# Side-chain substitutions in a minibinder against a Colletotrichum LCCL domain protein

The target is an LCCL domain-containing protein from the Colletotrichum gloeosporioides species complex, possibly a single domain of it: MAAPTQVTIRDLNGTWRMSKTLSDDLGPSLALQGMPWILRKAVSYATITGKLSQTQDDKGITSIAIQQTASGGIKGEDEKHKLDGAENIHGSLMFGAQHVRSSWLDVKTTNPLSLSGEPLDPYLLQGWLDEEQPGQPGHITVNVINERAGWKADQVWGFSNIDGQRYRIAKFLVSKGEEIAPVRVVYEWVGRE

The starting design is a 63-residue minibinder: QNFTYEELKHLYAIYDWAVNIIEKQLAKLSPGQVKDRRQYKRDIKKGKAMLRKLARMIRAKEQ

The two are predicted to dock like this:
């Protein structure tokens, strides 16, 4: 379903389902990240559901946790993002050690930078609904570097209209050497539980 | 390559899930989809070979 008006970048709490029909093919981006072909093929057929928990600590710093499951009853890797821009090292069973940074993003900033210091590609900055409030950035950015495997991924999260309906969107740009894989992932709202 | 016992069991579960998903898709293909059916059978064979390898590694950790 489309995302309700009260569900915003500041309150994403609930269950979200990846849309197979509205999302880009994840295959090329997952391949650059080193996912084995059999797992990529299985992912292309599975229904991916994420339960998102968004909280704020005493200092006003937001944290997001995502518990993912796939059809067929398997639990995916959990995600945790603290929106303070600090580097964290995440050990992924599938991808190995990853250096992750997450933060709020104002996509209208002049020459916005990835959290690893490079300019953000225009692909990541375009196509968003303007839902910002004064003094409150309307998007989230994530930067992932896998030094051993030699790839980088930049993400921007927000909301977009697709065929007149509002959806949560994550745009990814995965790069490895000269290869790049842009991906738009569309999430459908399932409910607060 | 230096996975723990618990990580190996997790990898086994992931590959087992993937093989099962692809087996279900193969069952949905029509007889006329010869290329696709052959490719899925090859993928399943490779996935099962990986499961056997993981099973051996898991057994080695149990000793």
């Amino acid at each position: 379903m489309a995302a309700p008006t009260q569900v915003t970048i500041r309150d994403l709490n609930g269950t979200w389902r990846m849309s197979k029909t509205l999302s880009d093919d994840l295959g090329p981006s997952l391949a650059l990240q080193g996912m084995p072909w059999i797992l990529r093929k299985a992912v292309s057929y599975a229904t991916i559901t994420g339960k998102l928990s968004q909280t704020q600590d005493d200092k006003g710093i937001t944290s997001i946790a995502i518990q993912q499951t796939a059809s067929g009853g398997i639990k995916g890797e959990d995600e945790k993002h603290k929106l303070d821009g600090a580097e964290n090292i995440h050990g992924s069973l599938m991808f190995g050690a990853q250096h992750v940074r997450s933060s709020w993003l104002d996509v209208k900033t002049t020459n916005p930078l990835s959290l690893s210091g490079e300019p953000l590609d225009p692909y990541l900055l375009q196509g968003w609904l303007d839902e910002e409030q004064p003094g409150q950035p309307g998007h989230i950015t994530v930067n992932v570097i896998n030094e051993r495997a030699g790839w980088k991924a930049d993400q921007v999260w927000g909301f977009s209209n697709i065929d007149g309906q509002r959806y949560r969107i994550a745009k990814f740009l995965v790069s490895k050497g000269e290869e790049i894989a842009p991906v738009r992932v569309v999430y459908e709202w399932v409910g607060r539980e | 390559q230096n996975f723990t016992y618990e990580e190996l069991k997790h990898l086994y579960a992931i590959y087992d899930w993937a093989v099962n998903i692809i087996e279900k898709q193969l069952a949905k293909l029509s007889p006329g989809q010869v290329k696709d059916r052959r490719q899925y059978k090859r993928d399943i064979k490779k996935g099962k070979a990986m499961l056997r390898k993981l099973a051996r590694m898991i057994r080695a950790k149990e000793q």

The site centres on a largely hydrophobic target helix bearing Trp37, Ile38, Leu39, Lys41, Ala42 and Tyr45, and extends to Ala70, Ile74 and Leu93. The binder's first helix lies across this surface, while its second meets target Trp37, Lys41 and Tyr45. All structures and binding effects here are inferred by computation, not measured. Every substitution is in the binder and is compared with the parent sequence, the best design so far.

## 1. p.Tyr15Leu

Tyr15, in the first helix, rests against target Ile38 and Leu39. With leucine, the variant is predicted to bind far more weakly. Leu15 keeps only the Ile38 contact, suggesting that it is too small to span this patch.

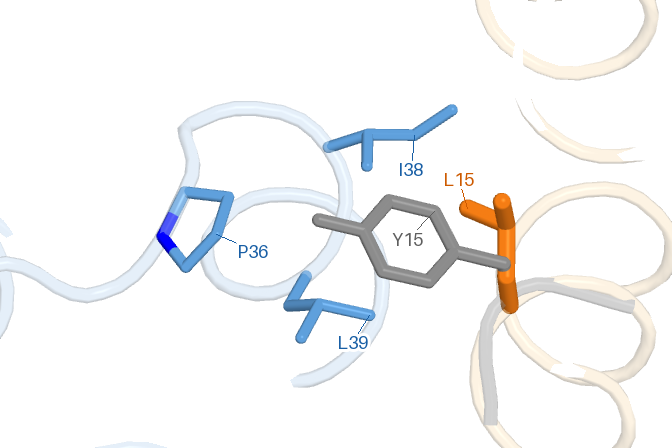
Close-up of p.Tyr15Leu, with the old side chain in gray, the new one in orange, and target Pro36, Ile38 and Leu39 in blue. These views use one predicted model apiece and draw its polar contacts as dashes; the description keeps to bonds found in a majority of the models.

## 2. p.Tyr40Phe

In the second helix, Tyr40 touches target Lys41 and Tyr45 and hydrogen-bonds to the latter. The phenylalanine variant is predicted to bind more tightly and becomes the parent sequence.

Phe40 keeps both neighbours without the hydrogen bond, while binder Ile21 loses contact with target Tyr45. The ring probably does the useful work, and the hydroxyl's bond may not repay the cost of removing it from water.

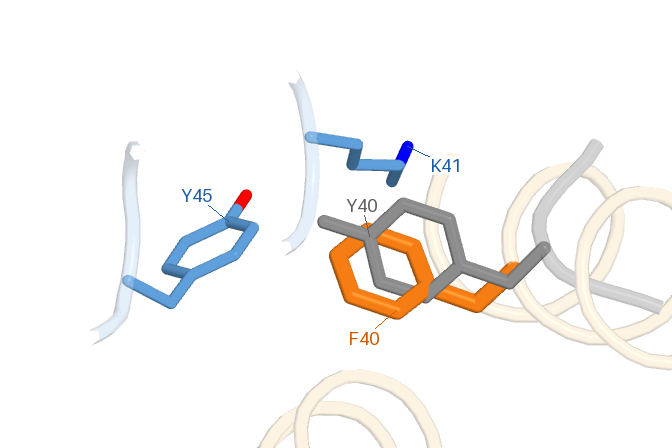
The p.Tyr40Phe substitution beside target Lys41 and Tyr45.

## 3. p.Asp43Glu

Asp43, also in the second helix, contacts target Trp37 and forms a salt bridge with target Lys41. Lengthening it to glutamate improves predicted binding, so the parent sequence now carries both Phe40 and Glu43.

Glu43 touches only Trp37, and the salt bridge is gone. Elsewhere, binder His10 gains a hydrogen bond to the backbone of target Lys75, and binder Ala18 meets target Ile38 and Leu39. Binder Ile14, Trp17 and Phe40 lose contact with target Ile74, Gly72 and Tyr45, respectively. The benefit may come from this resettling of the whole interface.

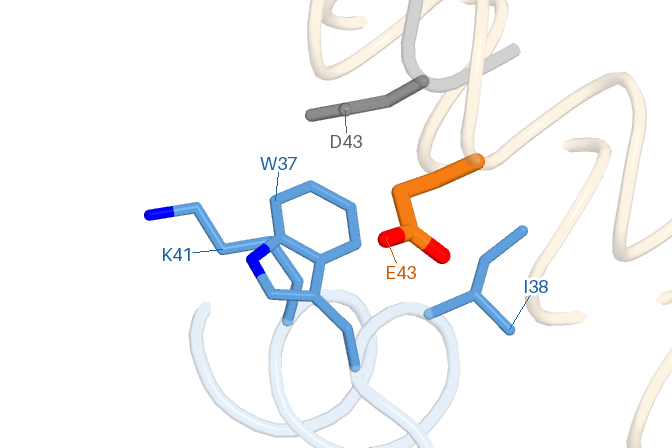
Target Trp37, Ile38 and Lys41 around p.Asp43Glu.

## 4. p.Gln39Leu

Binder Gln39 lies against target Trp37. Leucine leaves predicted binding about the same and is not kept. It touches the same ring, so extra hydrophobicity seems to offer little here.

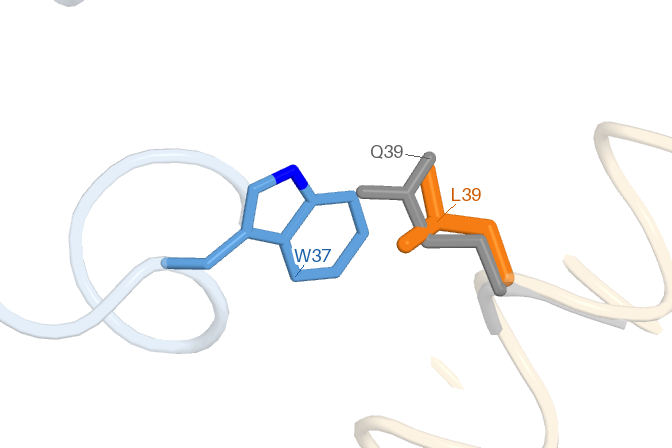
The p.Gln39Leu substitution next to target Trp37.

## 5. p.Ile14Tyr

Ile14 only grazes target Leu39, Lys75 and Leu93. By the model, the tyrosine variant is about as likely to bind, and the parent sequence stands. Tyr14 sits against target Ile74, Leu93 and Met94, and the contacts do not explain why this closer packing brings no gain.

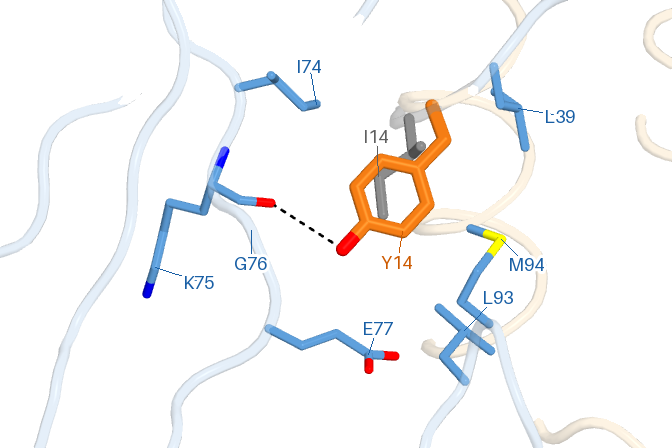
View of p.Ile14Tyr with target residues including Ile74, Leu93 and Met94.

## 6. p.Ala18Ser

Ala18 faces target Ile38 and Leu39. Predicted binding is essentially unchanged with serine, so alanine stays. Ser18 keeps both contacts, presumably because it is small enough for the same space.

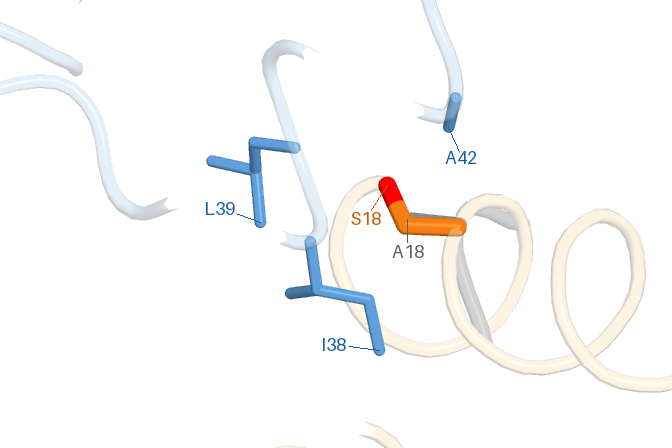
Target Ile38, Leu39 and Ala42 around p.Ala18Ser.

## 7. p.Glu43Asn

Glu43 leans on target Trp37. The asparagine variant is predicted to bind about equally well and is not adopted. Asn43 also touches Trp37, which suggests that neither glutamate's charge nor its length is essential.

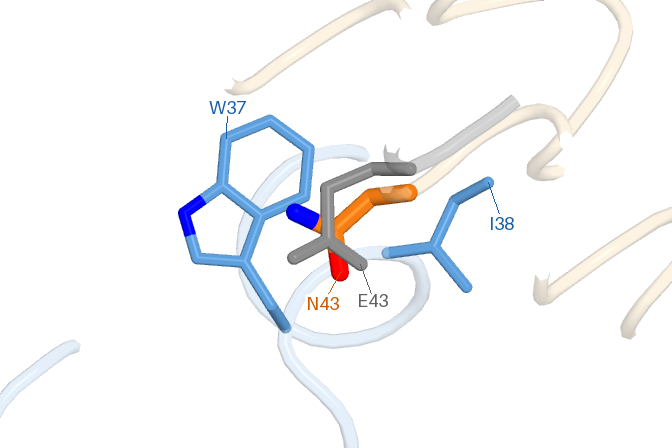
The p.Glu43Asn substitution near target Trp37 and Ile38.

## 8. p.Glu43Pro

This variant puts proline in place of Glu43, beside target Trp37. It is predicted to bind worse.

Pro43 touches target Trp37 and Lys41. The first helix gains some contacts, but binder Tyr15 and Ala18 lose target Ile38, and binder His10 loses its hydrogen bond. Proline lacks the backbone NH that holds a helix together, so it may distort the second helix and shift the first.

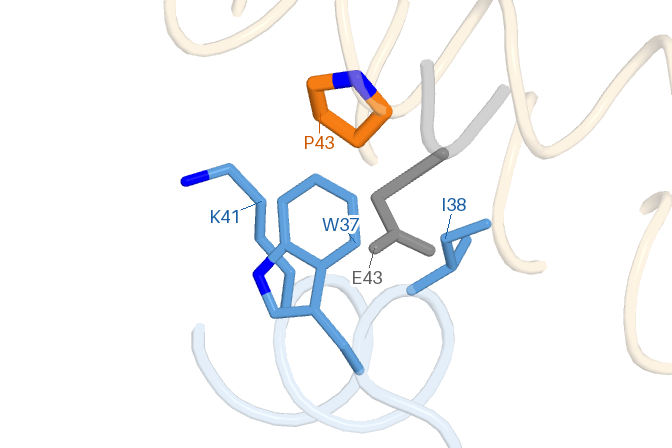
View of p.Glu43Pro with target Trp37, Ile38 and Lys41.

## 9. p.Phe3Glu

Phe3, in the binder's N-terminal loop, touches target Leu93. Glutamate makes little difference to predicted binding and is not carried forward. Glu3 has no lasting target contact, and binder His10 also leaves Leu93. Binder Leu8 now meets that residue, perhaps compensating.

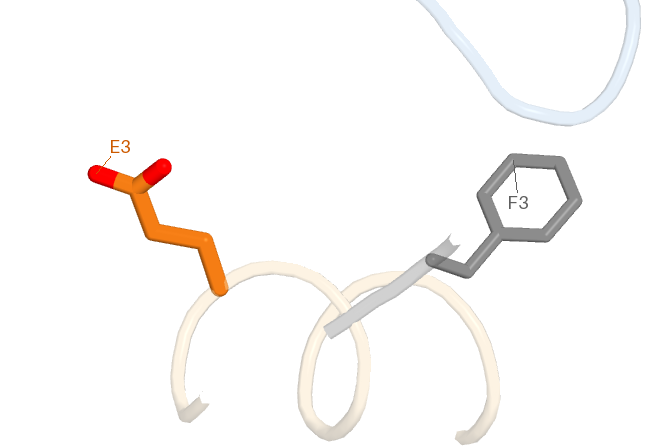
Close-up of p.Phe3Glu, with the old binder overlaid on the new pose and no target residue near enough to draw.

## 10. p.His10Glu

His10 contacts target Leu93 and hydrogen-bonds to the backbone of target Lys75. The variant is predicted to bind much like the parent sequence, which is retained. Glu10 keeps the Leu93 contact without the bond, and binder Trp17 regains target Gly72. That hydrogen bond therefore looks dispensable.

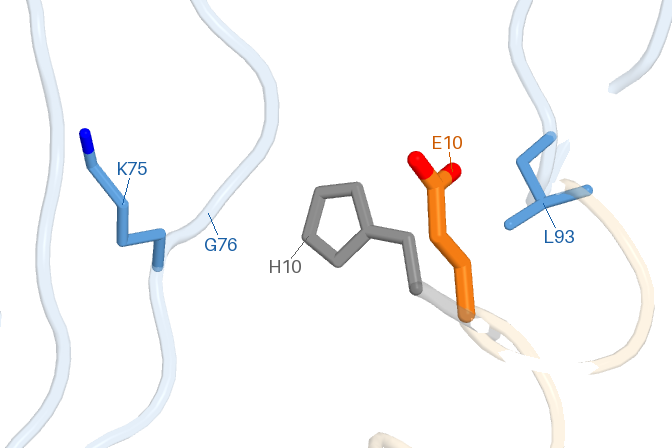
Target Lys75, Gly76 and Leu93 around p.His10Glu.

## 11. p.Trp17Arg

Trp17 nestles among target Ala42, Val43, Ala46, Ala70 and Ile74, and hydrogen-bonds to the backbone of target Ser71. Arginine makes the design less likely to bind, by the model. Of those partners, Arg17 retains only Ile74. A flexible, charged side chain is probably a poor replacement for a broad ring in this nonpolar pocket.

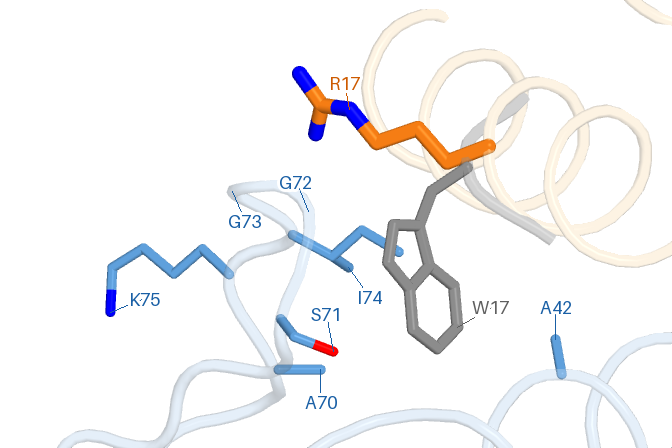
The p.Trp17Arg substitution with target Ala42 and the stretch from Ala70 to Lys75.

## 12. p.Tyr15Phe

This substitution removes the hydroxyl from Tyr15, which covers target Ile38 and Leu39. Predicted binding holds steady, and tyrosine stays. Phe15 keeps both contacts and adds target Pro36. Taken with the leucine variant, this points to the aromatic ring as the important feature.

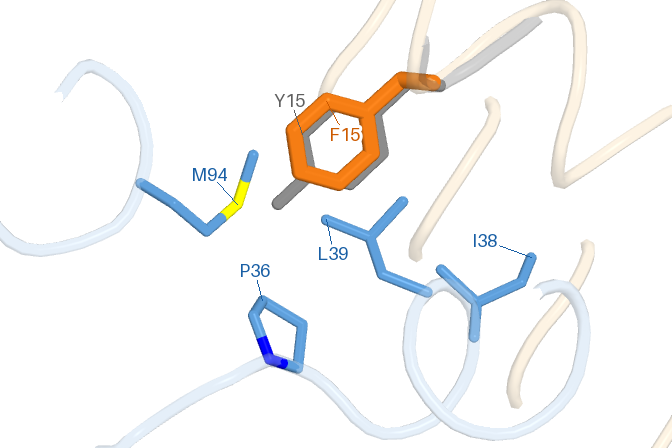
View of p.Tyr15Phe with target Pro36, Ile38, Leu39 and Met94.

## 13. p.Trp17Ile

Isoleucine replaces Trp17 in the pocket between target Ala42 and Ile74. Weaker binding is predicted. Ile17 reaches only target Gly73 and Ile74, and binder Ala18 loses target Ile38 and Leu39. Hydrophobicity alone seems insufficient: like arginine, isoleucine reproduces neither tryptophan's packing nor its hydrogen bond.

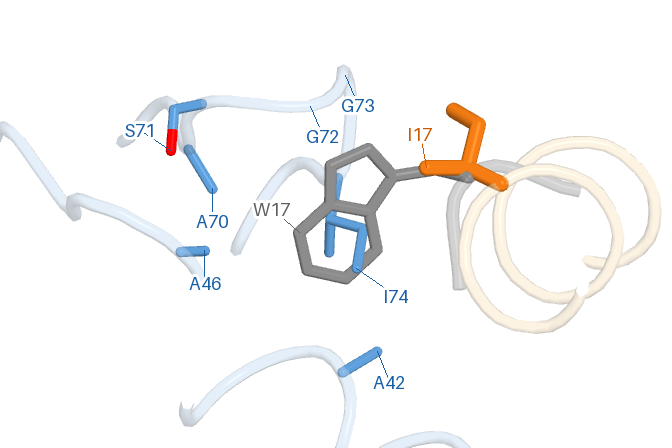
Target Ala42, Ala46 and Ala70 through Ile74 around p.Trp17Ile.

## 14. p.Ala18Leu

Ala18, whose methyl group meets target Ile38 and Leu39, becomes leucine. The variant is predicted to bind far worse.

Leu18 keeps those neighbours and adds target Ala42, but binder Tyr15 loses target Ile38 and Leu39, and binder Trp17 loses target Val43. Since serine is tolerated, the likely problem is bulk that wedges the aromatic residues away from the target.

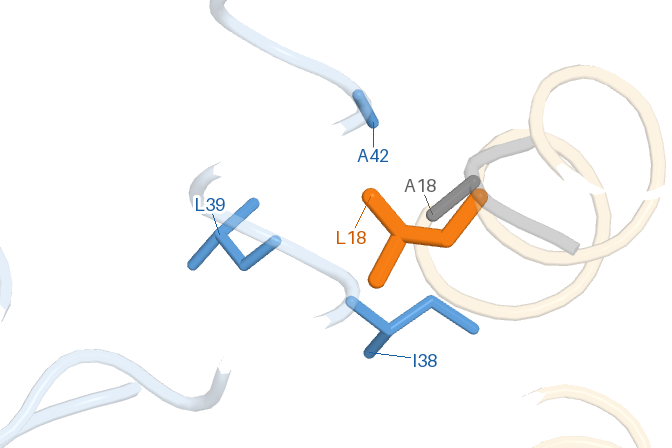
The p.Ala18Leu substitution facing target Ile38, Leu39 and Ala42.

## 15. p.Phe40Leu

In the parent sequence, Phe40 contacts target Trp37 and Lys41. By the model, the leucine variant is far less likely to bind. Leu40 touches only Trp37, and binder Ala18 loses target Leu39. Both tyrosine and phenylalanine reach Lys41, so a ring's length and flat face probably matter here.

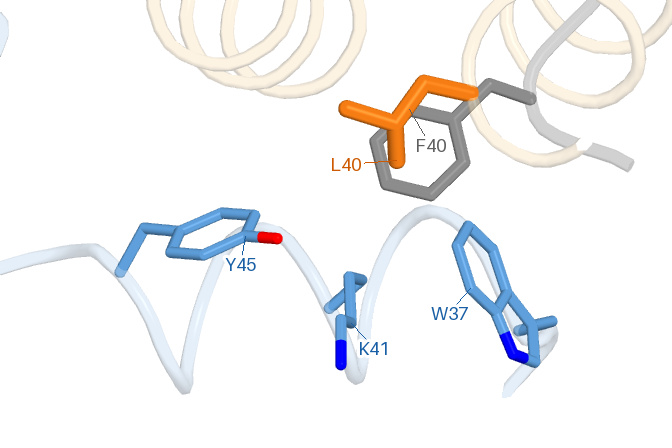
View of p.Phe40Leu with target Trp37, Lys41 and Tyr45.

## What the target wants from a binder

The best design carries p.Tyr40Phe and p.Asp43Glu, has a confidently modelled interface, and is predicted to bind far better than the start: QNFTYEELKHLYAIYDWAVNIIEKQLAKLSPGQVKDRRQFKREIKKGKAMLRKLARMIRAKEQ

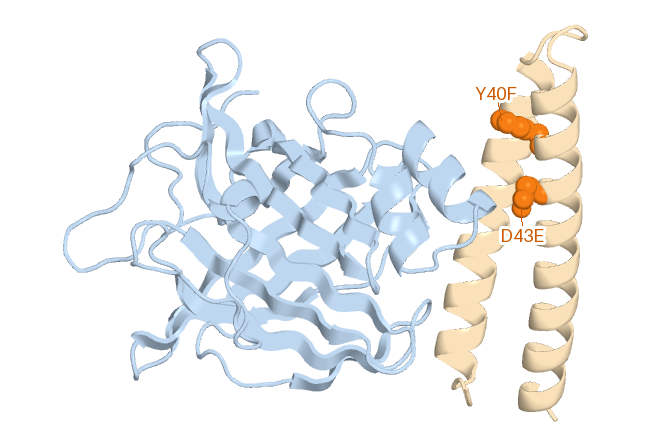
The final complex, with the target in pale blue, the binder in pale orange and the substituted side chains as orange spheres.

The predictions favor an interface carried by aromatic residues at binder positions 15, 17 and 40. That means tyrosine or phenylalanine at 15 over target Ile38 and Leu39, tryptophan at 17 between target Ala42 and Ile74, and phenylalanine at 40 against target Trp37 and Lys41. They also favor a small residue, alanine or serine, at binder position 18, and glutamate or asparagine at 43. Binder positions 3, 10, 14 and 39 each tolerate the one alternative tried.

By the model, the things to avoid are leucine at 15 or 40, arginine or isoleucine at 17, bulk at 18, and proline or aspartate at 43. Preserving the aromatic packing appears to matter more than keeping the salt bridge to target Lys41 or the hydrogen bonds to target Tyr45 and Lys75.